# Designing a minibinder against a VapC toxin

A tryptophan juts from a helix of this type II toxin-antitoxin system VapC family toxin from Bacteroidota. Beside it lies a hydrophobic patch, bordered by charged loops.

Target sequence: MDVLLDTHTVIWFLNGDSQLSKTARATIEDSQNTKWVSVASIWEIAVKVSLQKLEFAHPLSQLEQLMQQNGFLLLDVSLPHALQVATIPFHHRDPFDRLLISQAMCENMALLSRDGNFGAYEVEVIW

Starting 93-residue minibinder: QKPKKLGTLNLDIAPYPIDEEEAAEVLKEIQALAKKMGSSAVLLSIKPDPKRPGYLVLTFTYEDDEDGEEEAYFVAFLVLVVIRELLRRRRRQ

In silico complex, binder last:
């Protein structure tokens, strides 16, 4: 199964944070699942760490290596992904989260997210 | 009404800089897209940095709170997406 991790899920997994559910951890650690991380999430992490608004347990220089070590594939953001954000219902204000929903819909991926508001969209949400 | 803030952000797009005509086209595209998305952040200008070729200076207005800052960062990200698409089209020609 192709699974797109939302930004908080990536952070909690890489930080070893207990806020990651047992189901989410099992999904990420299952070798039969393909785990995707959006370039948008990487951008968001990098910007917020550089502004000291996000606590991340690792130097940003190690982020690429950490993704490789955990078998995370990088999902690029296309113009169609961005354009679809304008057409999805406005149930969620965070624009990065709305982009992740758009990407999951466009690519037919399940979304790994704690956020209950994602259930308002036609996307499979795992937690 | 929440107060608004003016901010700037520098983007490094080397080795494929865009010219002023291309920057104007990107600006129009981003303004239209952000408006359709309901963003409170407004991109005002995209200008080449006169001291550093290949760098762009982005100027925004946005709500002076964490949500407004988040929207400004997202608009800056969209600029990179649109510029990357523009550069891909130049490669095919």
């Amino acid at each position: 199964m192709d699974v797109l991790l939302d930004t908080h899920t990536v952070i909690w997994f890489l930080n070893g944070d207990s806020q990651l559910s047992k189901t989410a951890r099992a999904t990420i650690e299952d070798s039969q699942n393909t785990k995707w991380v959006s370039v948008a999430s990487i951008w968001e992490i990098a910007v917020k760490v550089s502004l000291q608004k996000l606590e991340f347990a690792h130097p940003l220089s190690q982020l690429e290596q950490l993704m490789q070590q955990n078998g995370f594939l990088l999902l690029d953001v296309s113009l169609p992904h961005a354009l679809q954000v304008a057409t999805i219902p406005f149930h969620h204000r965070d624009p990065f989260d709305r982009l992740l929903i758009s990407q999951a819909m466009c690519e037919n991926m399940a979304l790994l997210s704690r956020d209950g508001n994602f259930g308002a969209y036609e996307v499979e949400v795992i937690w | 009404q929440k107060p608004k803030k003016l901010g700037t952000l520098n983007l490094d797009i080397a080795p494929y800089p865009i010219d002023e005509e291309e920057a104007a086209e990107v600006l129009k595209e981003i303004q239209a897209l952000a408006k359709k998305m309901g963003s409170s952040a407004v991109l005002l200008s995209i200008k080449p940095d006169p001291k550093r070729p290949g760098y762009l200076v982005l100027t925004f207005t946005y709500e002076d709170d964490e949500d407004g800052e988040e929207e400004a960062y997202f608009v800056a990200f969209l600029v990179l997406v649109v510029i990357r698409e523009l550069l891909r089209r130049r490669r095919r020609q």

The binder's second helix lay across this patch, next to the target's Trp43. A script chose the substitutions, applying each set to the best design so far, the working design. All structures and effects were computed, by comparing predicted interfaces, and none was measured.

## Step 1: Lys2Glu, Phe77Tyr, Arg84Asn

What Lys2Glu, Phe77Tyr and Arg84Asn did to predicted binding was weaken it. The binder's Phe77 had nestled among the target's Val39, Ala40, Trp43, Val77 and Leu99. Tyrosine lost Val39 and Leu99, perhaps because its hydroxyl suited the greasy pocket poorly. Asn84 gave up a salt bridge to the target's Asp76, and removing Lys2's positive charge near the target's Arg93 did not compensate.

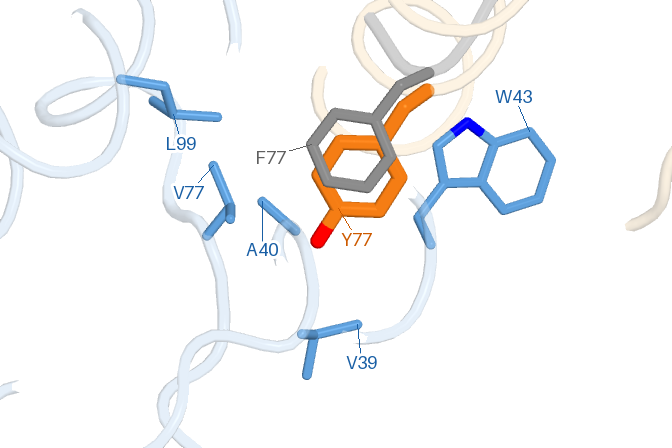
Phe77Tyr, with the old side chain in gray, the new in orange, and target Val39, Ala40, Trp43, Val77 and Leu99 in blue. The close-ups each come from a single predicted structure, whose polar contacts are dashed; a bond that most other predictions lack is treated as absent in the text.

## Step 2: Asp67Glu, Phe77His

Our model suggested that Asp67Glu with Phe77His severely hindered recognition of the target. No reliable complex emerged, so the new contacts were unknown. Glutamate preserved the charge that had paired Asp67 with the target's Arg93, making the smaller, more polar ring at 77 the likelier culprit.

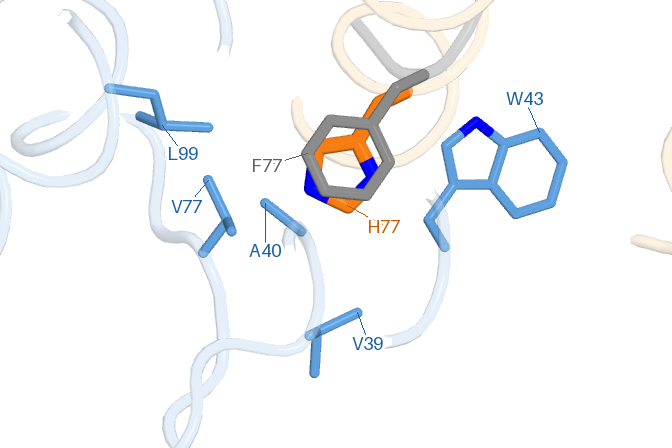
Phe77His among target Val39, Ala40, Trp43, Val77 and Leu99.

## Step 3: Leu33Asp, Phe74Ala

Of the working design and the Leu33Asp/Phe74Ala variant, the better predicted binder was the working design, by far. The variant could not be placed with confidence. Alanine removed a ring that had covered the target's Pro95, Phe96 and Leu99. Aspartate put a charge in the binder's first helix, where leucine had grazed the target's Ala82 and Leu83. Either could have been costly.

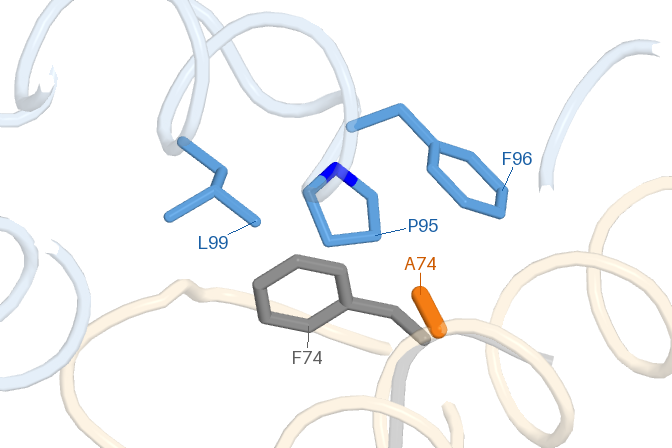
Phe74Ala beside target Pro95, Phe96 and Leu99.

## Step 4: Ser40His, Phe77Val

Let's talk about Ser40His and Phe77Val. They badly hurt predicted binding and left the binder's position uncertain. Ser40, in a binder loop, had only brushed the target's Arg93. Valine at 77 was still hydrophobic, but probably too short to fill the pocket, and its branched shape is a poor fit for helices.

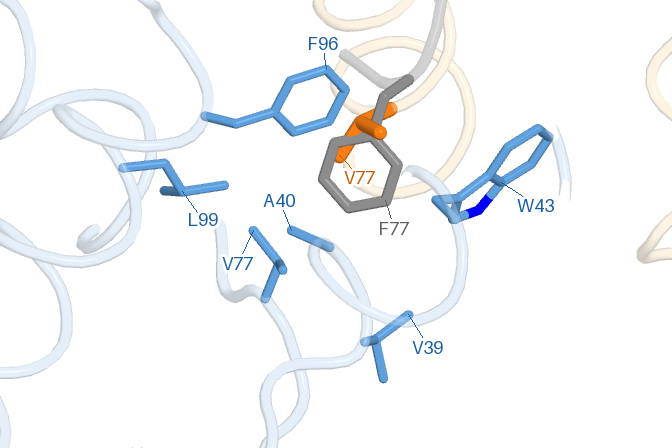
Phe77Val with target Val39, Ala40, Trp43, Val77, Phe96 and Leu99.

## Step 5: Ser40Asn, Glu70Ile, Phe74Gln, Phe77Arg

The predicted affinity of the Ser40Asn/Glu70Ile/Phe74Gln/Phe77Arg variant came out far behind the working design's. There was no trustworthy pose to inspect. Both phenylalanines had given way to polar side chains, and isoleucine could not reproduce Glu70's salt bridge to the target's Lys48, so several explanations were plausible.

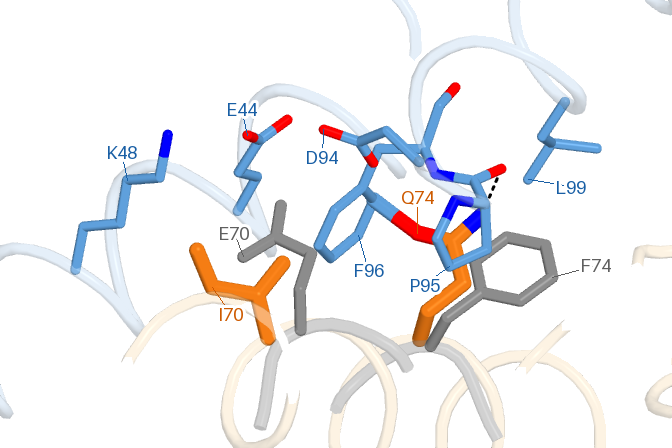
Glu70Ile and Phe74Gln near target Glu44, Lys48, Asp94, Pro95, Phe96 and Leu99.

## Step 6: Leu11Ala, Glu69Phe, Glu71Asn, Ala76Ile

What Leu11Ala, Glu69Phe, Glu71Asn and Ala76Ile did to modelled binding was reduce it. The binder's Glu69 and Glu71 had formed salt bridges with the target's Lys53 and Arg93, respectively, and their neutral replacements hardly reached the target. Ile76 gained contact with the target's Trp43 while Ala11 lost it, so the missing charge pairs seemed the likelier cause.

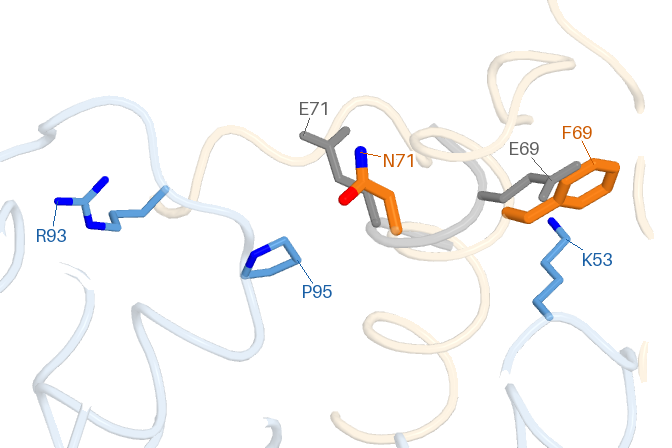
Glu71Asn and Glu69Phe with target Lys53, Arg93 and Pro95.

## Step 7: Glu63Asp, Glu70Tyr, Glu71Leu, Val81Tyr

Our model suggested that Glu63Asp, Glu70Tyr, Glu71Leu and Val81Tyr greatly impaired recognition. It found no convincing arrangement of the two proteins. The substitutions shortened one acidic partner of the target's Arg93, removed another, and took away the acid paired with its Lys48. Tyrosine may also have crowded the spot where the binder's Val81 had met the target's Val77.

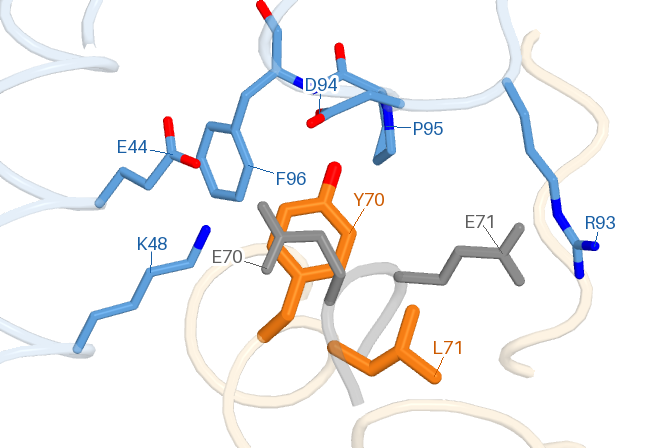
Glu70Tyr and Glu71Leu, laid onto the earlier design's pose, near target Glu44, Lys48, Arg93, Asp94, Pro95 and Phe96.

## Step 8: Leu33Asp, Phe77Met, Arg84Asn

Between the Leu33Asp/Phe77Met/Arg84Asn variant and the working design, the prediction heavily favored the working design. The variant's pose was unresolved. Flexible methionine may have been a poor stand-in for a flat ring against the target's Trp43, but both accompanying substitutions had also appeared in earlier setbacks.

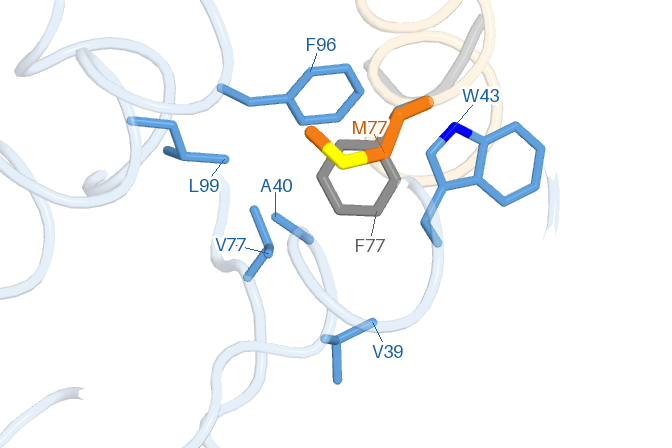
Phe77Met with target Val39, Ala40, Trp43, Val77, Phe96 and Leu99.

## Step 9: Glu29Gln, Gly38Lys, Glu70His

Next came Glu29Gln, Gly38Lys and Glu70His. They helped predicted binding, and the variant became the working design. The binder's Glu70 had paired with the target's Lys48, but at the price of sitting near two fellow acids, Glu44 and Asp94. His70 hydrogen-bonded to these residues and stayed against the target's Phe96. Relief of charge repulsion was a plausible explanation, since Gln29 and Lys38 made no lasting contact, though histidine was never tested alone.

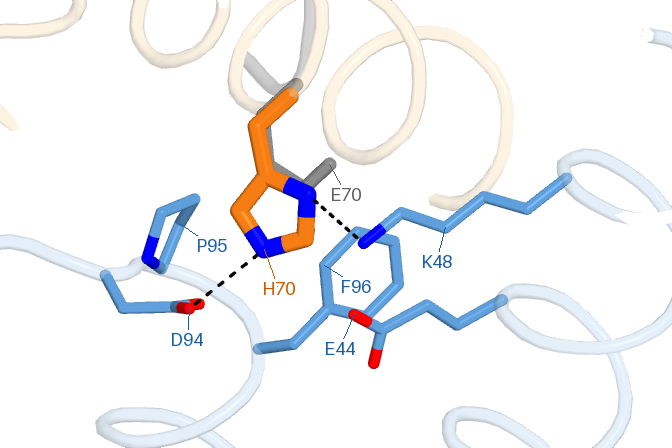
Glu70His among target Glu44, Lys48, Asp94, Pro95 and Phe96.

## Step 10: Leu11Met, Phe74Leu

The computed affinity of the Leu11Met/Phe74Leu variant fell far below the working design's. Leu74 still touched the target's Pro95 and Phe96 but no longer reached Leu99, suggesting that size mattered as well as hydrophobicity. Met11, on the binder's first strand, only skimmed the target's Trp43, and the binder's Met37 slipped off the target's Ala86.

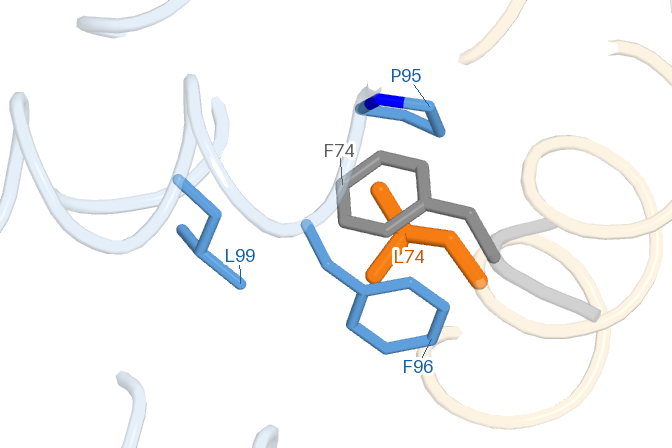
Phe74Leu beside target Pro95, Phe96 and Leu99.

## Step 11: Leu80Lys, Arg84Lys

What Leu80Lys and Arg84Lys did to predicted binding was leave it essentially as it was, so neither was kept at this step. Lys80 rested on the target's Trp43 as leucine had, presumably through the hydrocarbon part of its side chain. Lys84 maintained the salt bridge to the target's Asp76.

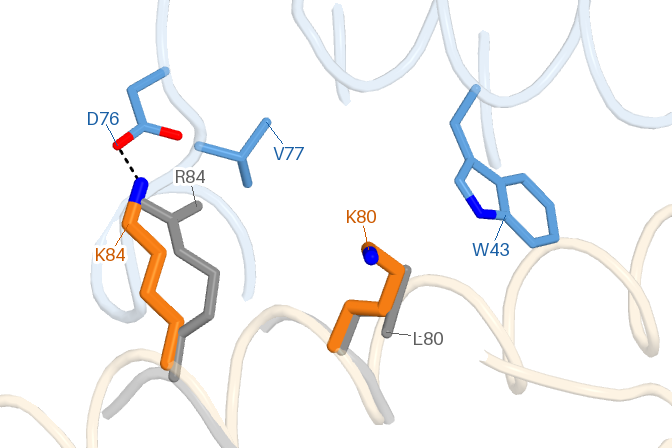
Arg84Lys and Leu80Lys with target Trp43, Asp76 and Val77.

## Step 12: Lys2Pro, Pro15Ala, Ser40Lys, Leu80Lys

Our model suggested that Lys2Pro, Pro15Ala, Ser40Lys and Leu80Lys enhanced recognition, and all four were carried forward. Pro2 removed a positive charge near the target's Arg93, although Lys40 brought another while packing against that arginine. Lys80 again lay on the target's Trp43, and Ala15 stayed clear of the interface.

The gain may have come from shifts elsewhere. The binder's Lys38 formed a backbone hydrogen bond with Arg93, and its Lys36 and Glu85 reached the target's Ala86 and Leu79, respectively. The binder's Leu11 lost Trp43, suggesting that contact was dispensable.

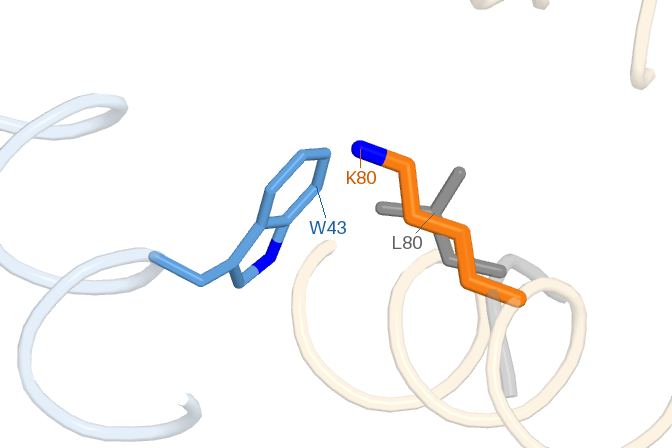
Leu80Lys against target Trp43.

## Step 13: Leu78Phe, Lys80Ala

Of the working design and the Leu78Phe/Lys80Ala variant, the former was expected to bind much better. Leu78 had just grazed the target's Ala82, whereas phenylalanine pressed on both Ala82 and Val85. Ala80, however, was too short to reach the target's Trp43. Uncovering the tryptophan may have outweighed the new packing, or the added bulk may itself have fitted badly.

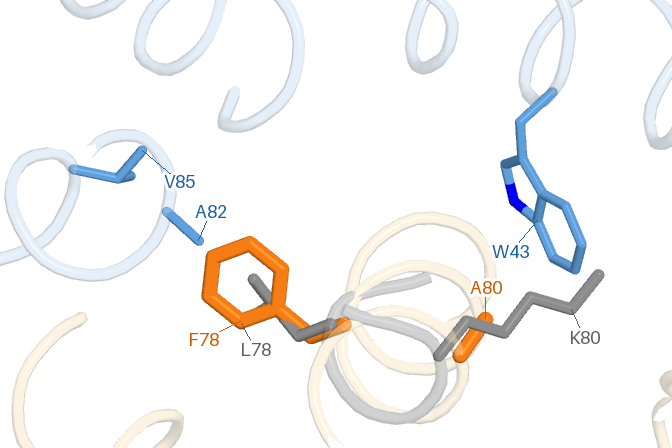
Leu78Phe and Lys80Ala with target Trp43, Ala82 and Val85.

## Step 14: Pro17Gly, Arg84Lys

Let's turn to Pro17Gly and Arg84Lys. They improved predicted binding, and both joined the working design. Lys84 bridged to the target's Asp76 just as arginine had, and binder loop position 17 had no persistent contact before or after. The contacts did not explain this gain.

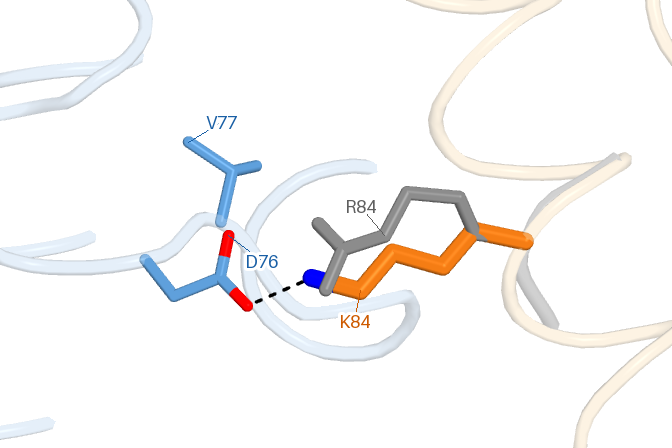
Arg84Lys beside target Asp76 and Val77.

## Step 15: Lys36Ala, Val75Leu, Glu85Asp

The predicted affinity of the Lys36Ala/Val75Leu/Glu85Asp variant came out about even with the working design, which stayed in place. Ala36 kept only a faint touch on the target's Ala86, Asp85 still leaned on the target's Leu79, and position 75 remained out of contact. These peripheral positions appeared forgiving.

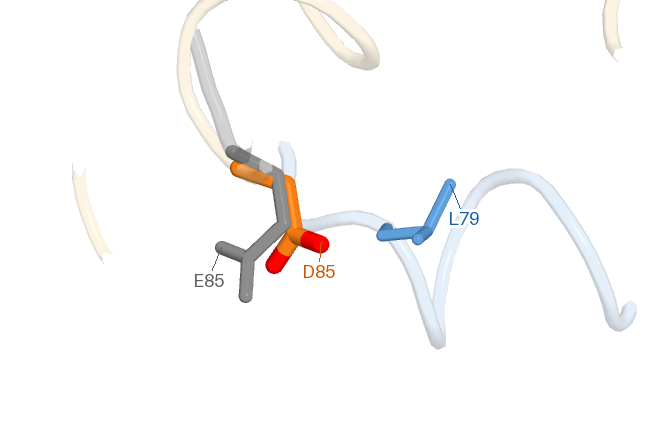
Glu85Asp next to target Leu79.

## Step 16: Asn10Thr, Lys36Ala

What Asn10Thr and Lys36Ala did to modelled binding was leave it roughly unchanged, and neither was adopted. Binder position 10 made no stable contact with either side chain. Alanine again loosened the contact with the target's Ala86, suggesting that Lys36 contributed little.

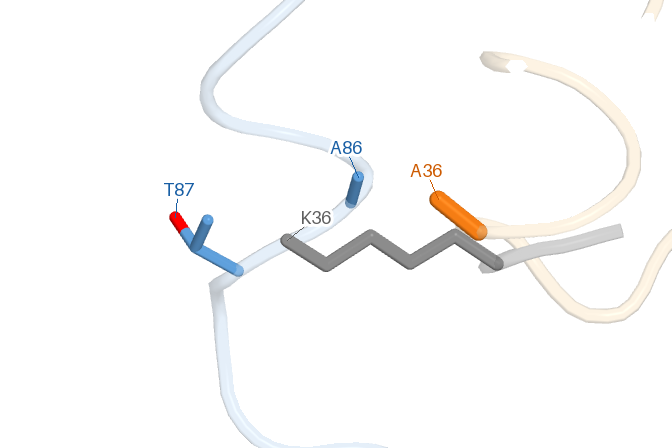
Lys36Ala near target Ala86 and Thr87.

## The resulting design

The best design came from step 14 and carried Lys2Pro, Pro15Ala, Pro17Gly, Glu29Gln, Gly38Lys, Ser40Lys, Glu70His, Leu80Lys and Arg84Lys. It had a confidently modelled interface and was predicted to bind far better than the start.

Final sequence: QPPKKLGTLNLDIAAYGIDEEEAAEVLKQIQALAKKMKSKAVLLSIKPDPKRPGYLVLTFTYEDDEDGEHEAYFVAFLVKVVIKELLRRRRRQ

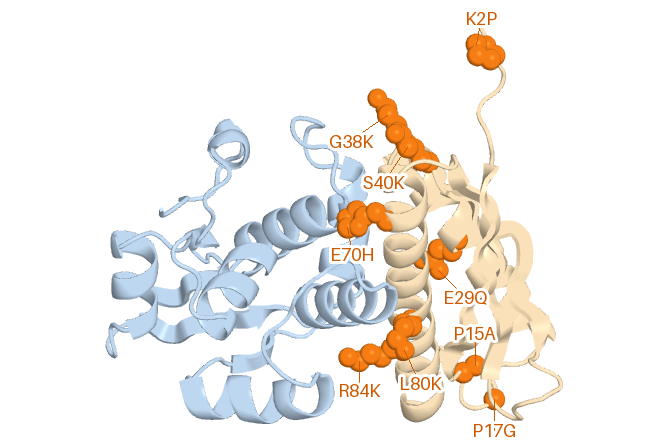
The whole final complex, with the target pale blue, the binder pale orange, and side chains that differ from the start as orange spheres.

## What this target wants from a binder

The predictions favored a helix anchored by two phenylalanines: Phe77 in the pocket beside the target's Trp43, and Phe74 over its Pro95, Phe96 and Leu99. Every variant replacing either fared worse, though always with other substitutions present. The binder's Tyr73, never varied, hydrogen-bonded to Trp43 through a backbone contact and covered the target's Val47 and Leu51. Binder position 80 seemed to need enough length to lie on Trp43, as leucine and lysine did.

Around that core, the predictions favored complementary polar groups: glutamates at binder positions 69 and 71 for the target's Lys53 and Arg93, lysine or arginine at 84 for its Asp76, and histidine at 70 beside its Glu44 and Asp94. They argued against shrinking the anchors or making them polar, putting a charge at binder position 33, and trading the salt bridges at 69, 71 and 84 for neutral side chains.